Engineer: The target is the THD domain of bovine lymphotoxin-alpha: PAAHLVGDPSTQDSLRWRANTDRAFLRHGFSLSNNSLLVPTSGLYFVYSQVVFSGRGCFPRATPTPLYLAHEVQLFSPQYPFHVPLLSAQKSVCPGPQGPWVRSVYQGAVFLLTRGDQLSTHTDGISHLLLSPSSVFFGAFAL

The starting nanobody, numbered sequentially, is: EVQLVESGGGLVQPGGSLRLSCAASGFTLSSAYMSWVRQAPGKGLEWIGEISDTGRLRYNPSLKSLVTISRDNSKNTLYLQMNSLRAEDTATYYCTAFDAQRIRARPRGFYWGQGTTVTVSS

Predicted starting complex, target first:
Amino acid sequence: PAAHLVGDPSTQDSLRWRANTDRAFLRHGFSLSNNSLLVPTSGLYFVYSQVVFSGRGCFPRATPTPLYLAHEVQLFSPQYPFHVPLLSAQKSVCPGPQGPWVRSVYQGAVFLLTRGDQLSTHTDGISHLLLSPSSVFFGAFAL
Amino acid sequence: EVQLVESGGGLVQPGGSLRLSCAASGFTLSSAYMSWVRQAPGKGLEWIGEISDTGRLRYNPSLKSLVTISRDNSKNTLYLQMNSLRAEDTATYYCTAFDAQRIRARPRGFYWGQGTTVTVSS
């Protein structure tokens, strides 16, 4: 089983995953439902995701608080009724003034998954995403 | 063997505060993803919040102003501080753990404590 999803550029207030484009696919039982990949068979999977954030610049604030950007791949298993993180990364920008900026986050690792597990993502900083198929993607494949 | 043992529950008056503890054994607490979950009598499970292996915290937005999660790695103990308690906070409180990278024969770890009961009543 294998899946590769790309971000939907038509949704600016959320990160929606697409499988119905030339740059994406679902194979050998993977399905996309509720913005989540449904794992078709138990086994070892390589799970991965990339996002790219950008901004026009940083402006002064009364308190020097960075902008925290985050991207996380989460598991929702029938064995546990809440999302838990599998992959988690954070970036910070703008503690002080700067011009246009770009930050990318790629994560991937191997996990033992069970049939019926659901894989999804959570992102802080949605308004900064550079939504292109080569920059924002999410997938998994069986080993 | 992994064990999670909650303590610190009991009877507390409305408006009061309480700190729950979760003693972990059989693993290093800082190597796992930890959370607090509660279940009011006759209700479903409610997620309170979590602490990652790097110390990052997340909370249920409806509870964020009322709770604080922390850990003490030297005591291998997770804490839940609760303030301004109300009758609807009456529940059994559970500590949970998840080990994210299970590749070997040991079972993938969704671990639960036995729970500690908090009753908020005048």

Analyst: All structures and binding outcomes here are computed predictions, not measurements.

Engineer: What does p.Ser52Arg do in CDR2?

Analyst: It is predicted to stabilize the complex and becomes the baseline. Serine has no steady partner, whereas arginine forms a salt bridge with target Glu72 and rests against Pro85. Its reach and positive charge probably explain the gain.

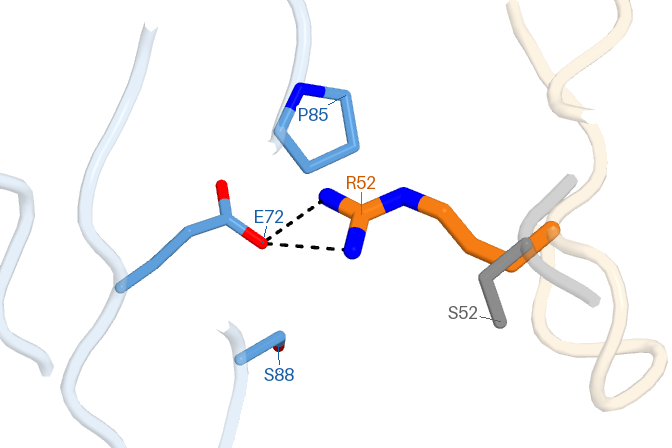
The p.Ser52Arg edit, old side chain gray and new orange, with target Glu72, Pro85 and Ser88 in blue. Throughout, dashed lines are the polar contacts of just the one model drawn; the discussion ignores those that don't recur across predictions.

Engineer: And p.Tyr33Leu + p.Asp53Ser + p.Ile103Leu?

Analyst: Slight stabilization is predicted, so all three carry forward. In CDR1, Leu33 keeps tyrosine's contacts with target Val84 and Pro85. In CDR3, Leu103 retains target Leu44 and trades Leu112 for Val110 and Phe111, also hydrophobic. Binder position 53 stays unengaged. No single edit can take the credit.

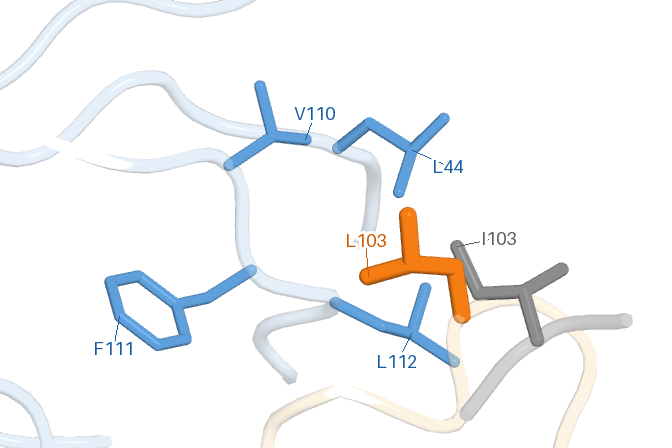
The p.Ile103Leu edit with target Leu44, Val110, Phe111 and Leu112.

Engineer: What about p.Thr54Asp + p.Arg56Ile + p.Leu57Ile + p.Ala105Gly?

Analyst: Predicted stability hardly changes, and the baseline stays. Before and after, binder positions 56 and 105 only graze target Gln90 and Leu112, respectively, while the other two lack steady contacts.

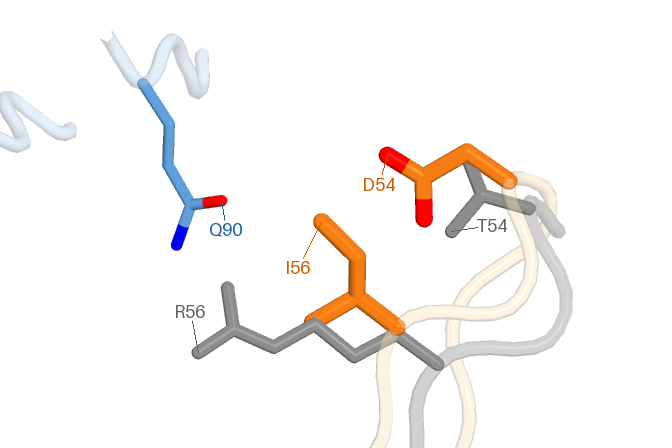
The p.Arg56Ile + p.Thr54Asp edits with target Gln90.

Engineer: How does p.Ala32Val + p.Asp99Glu + p.Arg102Gly + p.Arg106Pro fare?

Analyst: This variant is predicted to stabilize the complex slightly and becomes the baseline. None of these positions steadily touches the target, so the effect may come through loop shape. Binder Gln101 gains a hydrogen bond to the target's Val110 backbone and packing against Phe111, while binder Leu103 loses both partners.

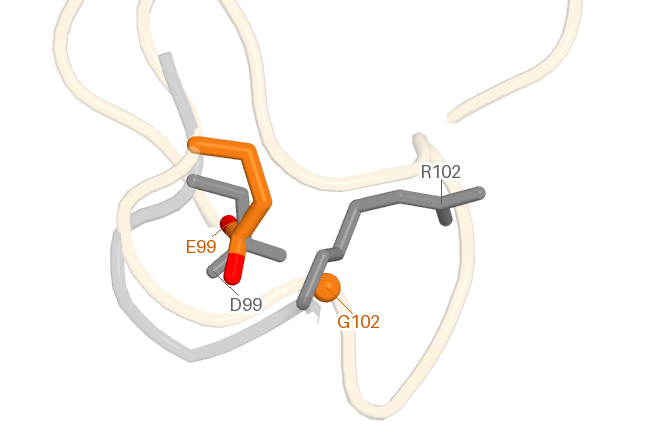
The binder's p.Arg102Gly + p.Asp99Glu edits.

Engineer: What happens with p.Leu33Val + p.Ala100Val + p.Gln101Trp?

Analyst: They are predicted to destabilize the complex greatly and are dropped. In the baseline, Leu33 meets target Val84 and Pro85, while binder Ala100 and Gln101 lie against target Phe111. Extra CDR3 bulk may fit poorly, but the new pose is too uncertain to tell.

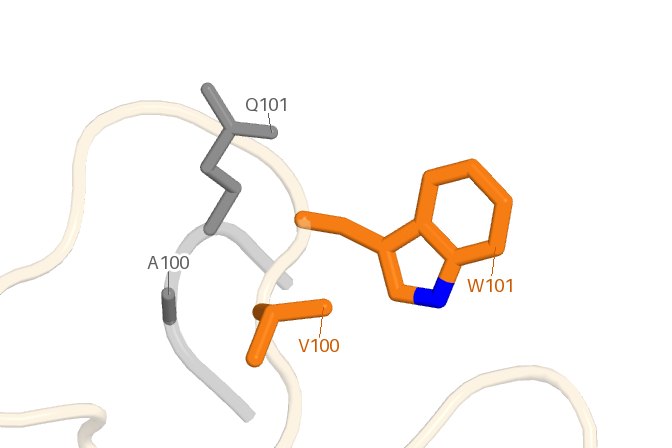
The p.Gln101Trp + p.Ala100Val edits, with the old binder overlaid on the new pose.

Engineer: And p.Arg52Leu + p.Ala100Trp + p.Gln101Tyr?

Analyst: Strong destabilization is predicted, so the baseline holds. Leucine cannot form the salt bridge to target Glu72, and large rings replace the side chains beside target Phe111. Either could matter, though no reliable pose emerges.

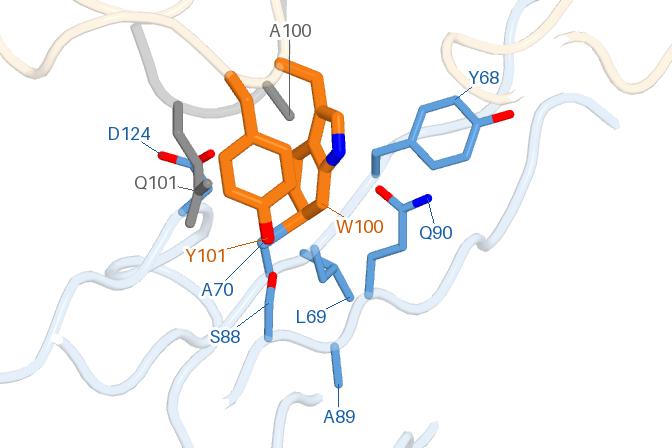
The p.Ala100Trp + p.Gln101Tyr edits, old binder overlaid on the new pose, with target residues including Tyr68, Ser88 and Gln90.

Engineer: What does p.Phe110Met do alone?

Analyst: It is predicted to destabilize the complex severely and is discarded. This CDR3 phenylalanine nestles against target Ser77, Gln79, Tyr80 and Val84, whereas methionine meets Tyr80 and Phe82. Binder Thr96 also loses its hydrogen bond and packing with target Tyr80. The flat ring probably organizes this patch in a way a flexible chain cannot.

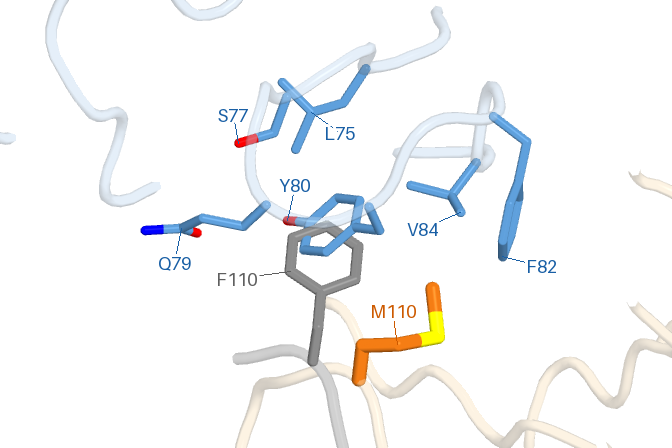
The p.Phe110Met edit with target Ser77, Gln79, Tyr80, Phe82 and Val84.

Engineer: How about p.Arg58Lys?

Analyst: The prediction is essentially neutral, leaving the baseline in place. Both side chains put a positive charge at this CDR2 position, and both merely brush target Glu72.

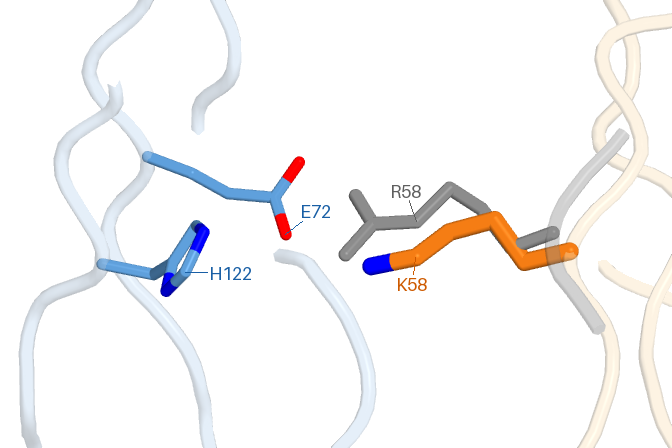
The p.Arg58Lys edit with target Glu72 and His122.

Engineer: What of p.Leu33Tyr + p.Arg52Ser + p.Glu99Asp + p.Pro106Arg?

Analyst: These reversions are predicted to destabilize the complex and are not kept. Binder Tyr33 still covers target Val84 and Pro85, and binder positions 99 and 106 remain unengaged. Ser52 gives up arginine's contacts with target Glu72 and Pro85, the likeliest cause given the earlier single edit there.

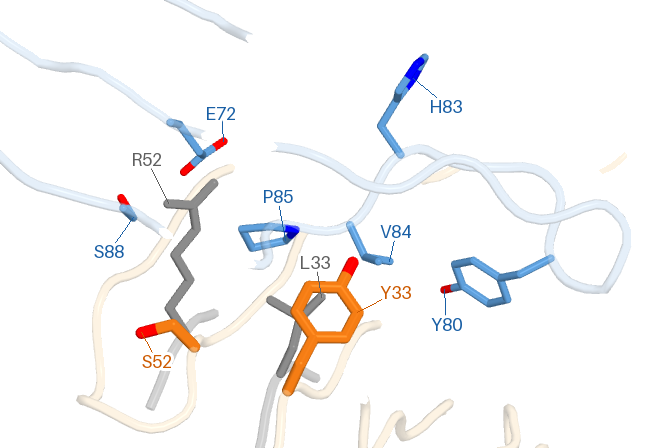
The p.Leu33Tyr + p.Arg52Ser edits with target residues including Glu72, Val84 and Pro85.

Engineer: And p.Leu29Ile in CDR1?

Analyst: Predicted stability stays level, so the baseline remains. Neither of these similar hydrophobic side chains makes lasting contact with the target.

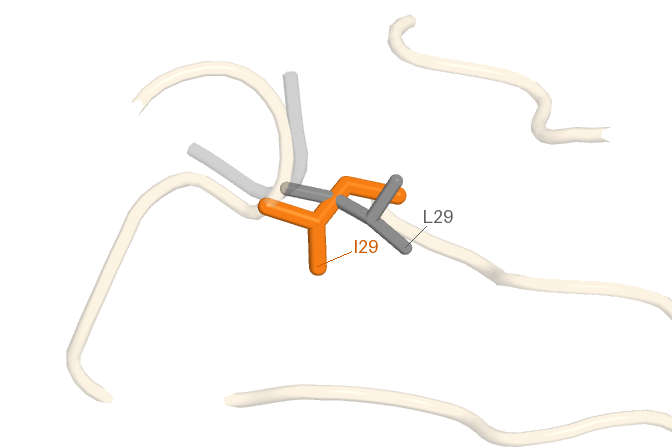
The binder's p.Leu29Ile edit.

Engineer: What follows from p.Arg56His + p.Phe98Trp + p.Ala100Gln + p.Phe110Tyr?

Analyst: A large predicted destabilization rules this variant out. In CDR3, Trp98 loses target Leu86, Tyr110 loses target Val84, and Gln100 only skims target Phe111. Binder Gln101 also loses its contacts, while position 56 is marginal to begin with. Larger or more polar side chains may suit this hydrophobic surface poorly, but no edit is isolated.

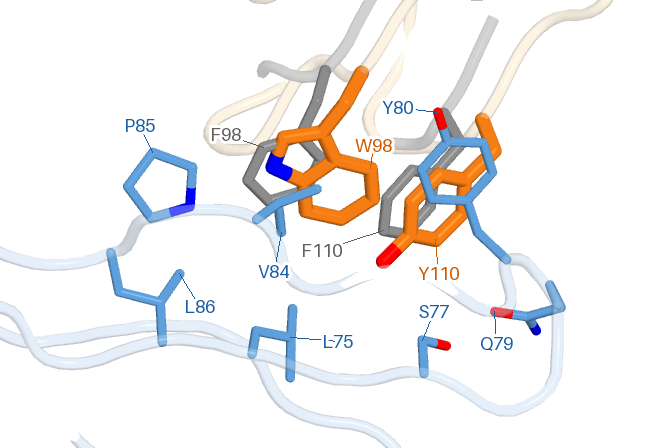
The p.Phe110Tyr + p.Phe98Trp edits with target residues including Leu75, Tyr80, Val84 and Leu86.

Engineer: How does p.Leu29Ile + p.Thr54Asp + p.Arg104Leu + p.Ala105Gly compare?

Analyst: It is predicted to destabilize the complex slightly and is set aside. No edited position has a steady target contact, before or after. Binder Gln101 shifts from target Val110 and Phe111 to Leu112, suggesting an indirect effect.

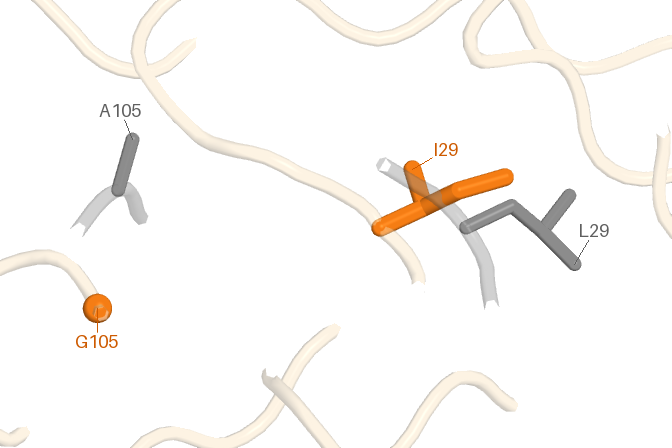
The binder's p.Leu29Ile + p.Ala105Gly edits.

Engineer: And p.Arg52Tyr + p.Ser53Asp + p.Gln101Leu?

Analyst: Destabilization is predicted, and the baseline stands. Binder Tyr52 packs against target Glu72, Pro85 and Ser88, but replaces the salt bridge with a hydrogen bond, and binder Glu50 now sits near the like-charged Glu72. Leu101 keeps target Phe111 but loses the hydrogen bond to Val110, while binder Asp53 finds no partner. Poorer charge matching plausibly contributes.

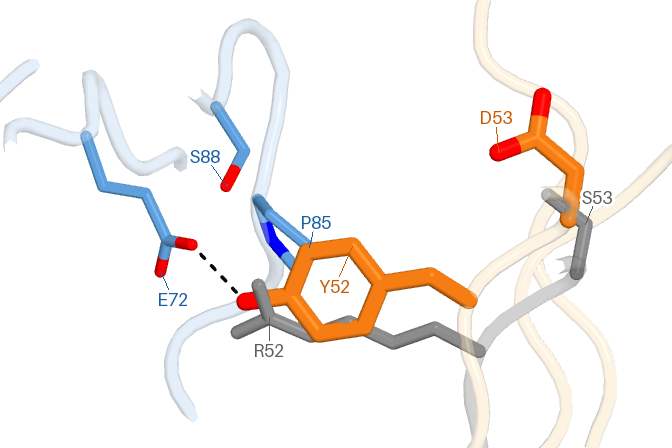
The p.Arg52Tyr + p.Ser53Asp edits with target Glu72, Pro85 and Ser88.

Engineer: What about p.Arg56Ile + p.Gln101Gly + p.Arg104Leu + p.Pro106Ile?

Analyst: The complex is predicted to be about as stable as before, so nothing carries forward. Binder Gly101 loses glutamine's contacts with target Val110 and Phe111, and the other positions have little to lose. Glutamine therefore seems dispensable, at least in this combination.

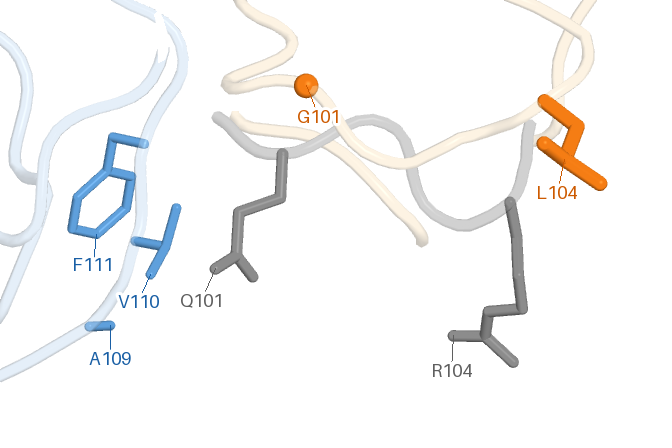
The p.Gln101Gly + p.Arg104Leu edits with target Ala109, Val110 and Phe111.

Engineer: And p.Leu29Ile + p.Ser53Thr + p.Thr54Asp + p.Ala105Gly?

Analyst: No appreciable change in stability is predicted, and the baseline is retained. All four loop positions lack steady target contacts with either side chain.

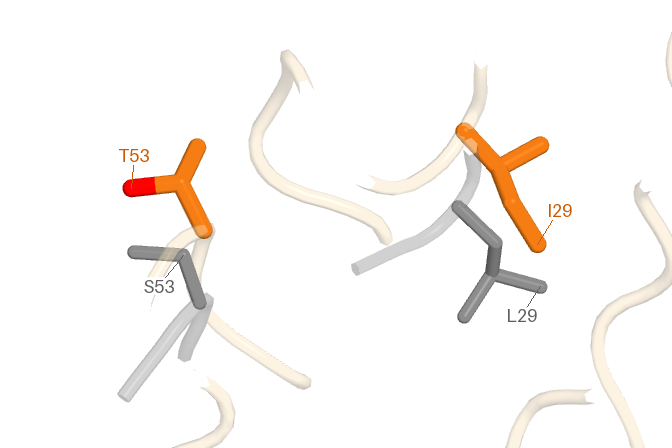
The binder's p.Leu29Ile + p.Ser53Thr edits.

Engineer: What does p.Arg52Trp do?

Analyst: It is predicted to destabilize the complex and is not adopted. Tryptophan lies against target Pro85 and Ser88 but forfeits the salt bridge to Glu72. CDR3 also loses packing against target Leu86 and Phe111. Bulk apparently cannot substitute for charge here.

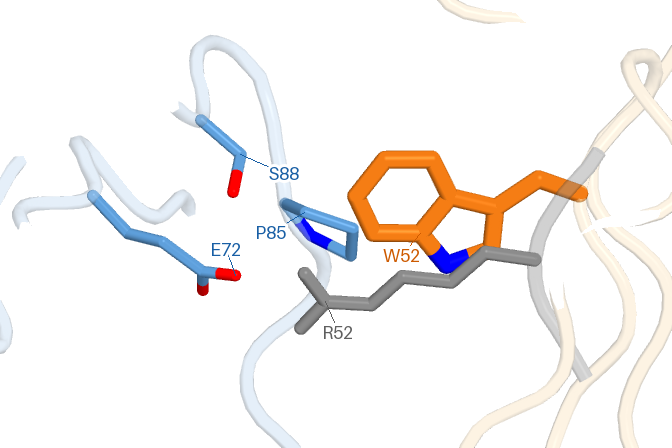
The p.Arg52Trp edit with target Glu72, Pro85 and Ser88.

Engineer: How about p.Leu33Tyr + p.Arg52Ser + p.Gly102Arg + p.Pro106Arg?

Analyst: Together they are predicted to destabilize the complex sharply, so the baseline stays. Serine removes the charge that pairs with target Glu72, but without a trustworthy pose, contacts cannot explain the size of the drop.

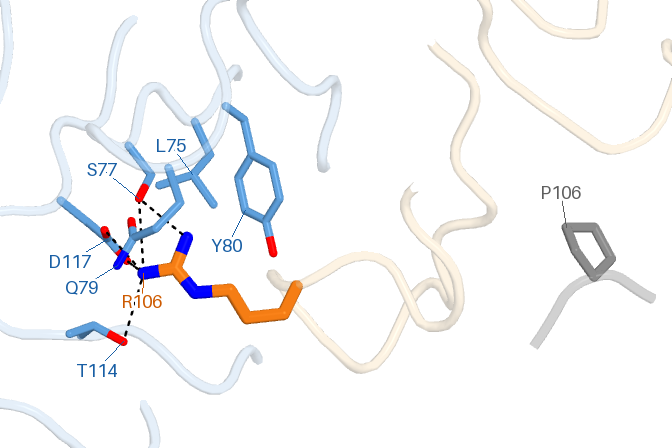
The p.Pro106Arg edit, old binder overlaid on the new pose, with target residues including Ser77, Tyr80 and Asp117.

Engineer: Which design comes out best overall?

Analyst: The one carrying p.Ala32Val + p.Tyr33Leu + p.Ser52Arg + p.Asp53Ser + p.Asp99Glu + p.Arg102Gly + p.Ile103Leu + p.Arg106Pro. These edits are predicted to stabilize the complex greatly relative to the start, with moderate confidence in the modelled interface.

Its sequence is: EVQLVESGGGLVQPGGSLRLSCAASGFTLSSVLMSWVRQAPGKGLEWIGEIRSTGRLRYNPSLKSLVTISRDNSKNTLYLQMNSLRAEDTATYYCTAFEAQGLRAPPRGFYWGQGTTVTVSS

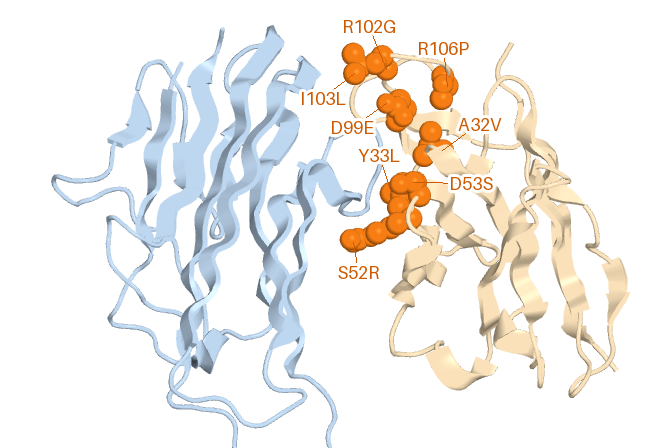
The final complex, target pale blue and binder pale orange, with side chains that differ from the start as orange spheres.

Engineer: So what does this target want from a binder?

Analyst: The predictions favor a long, positive arginine at binder position 52, paired with target Glu72, and a phenylalanine ring at binder position 110, against target Tyr80 and Val84. Single edits support both.

They also favor hydrophobic cover: binder Leu33 over target Val84 and Pro85, Phe98 over target Leu75, Val84 and Leu86, and a small Ala100 beside target Phe111. That evidence comes only from combined edits.

Several unedited binder residues complete the modelled interface. Framework Val37, Leu45 and Trp47 surround target Phe82, Thr96 and Trp112 hold target Tyr80, and Arg108 forms a salt bridge with target Asp117.

The predictions argue against uncharged residues at binder position 52, methionine at 110 and, less certainly, added bulk at 98, 100 and 101. Edits to loop positions with little target contact tend to have slight effects or none.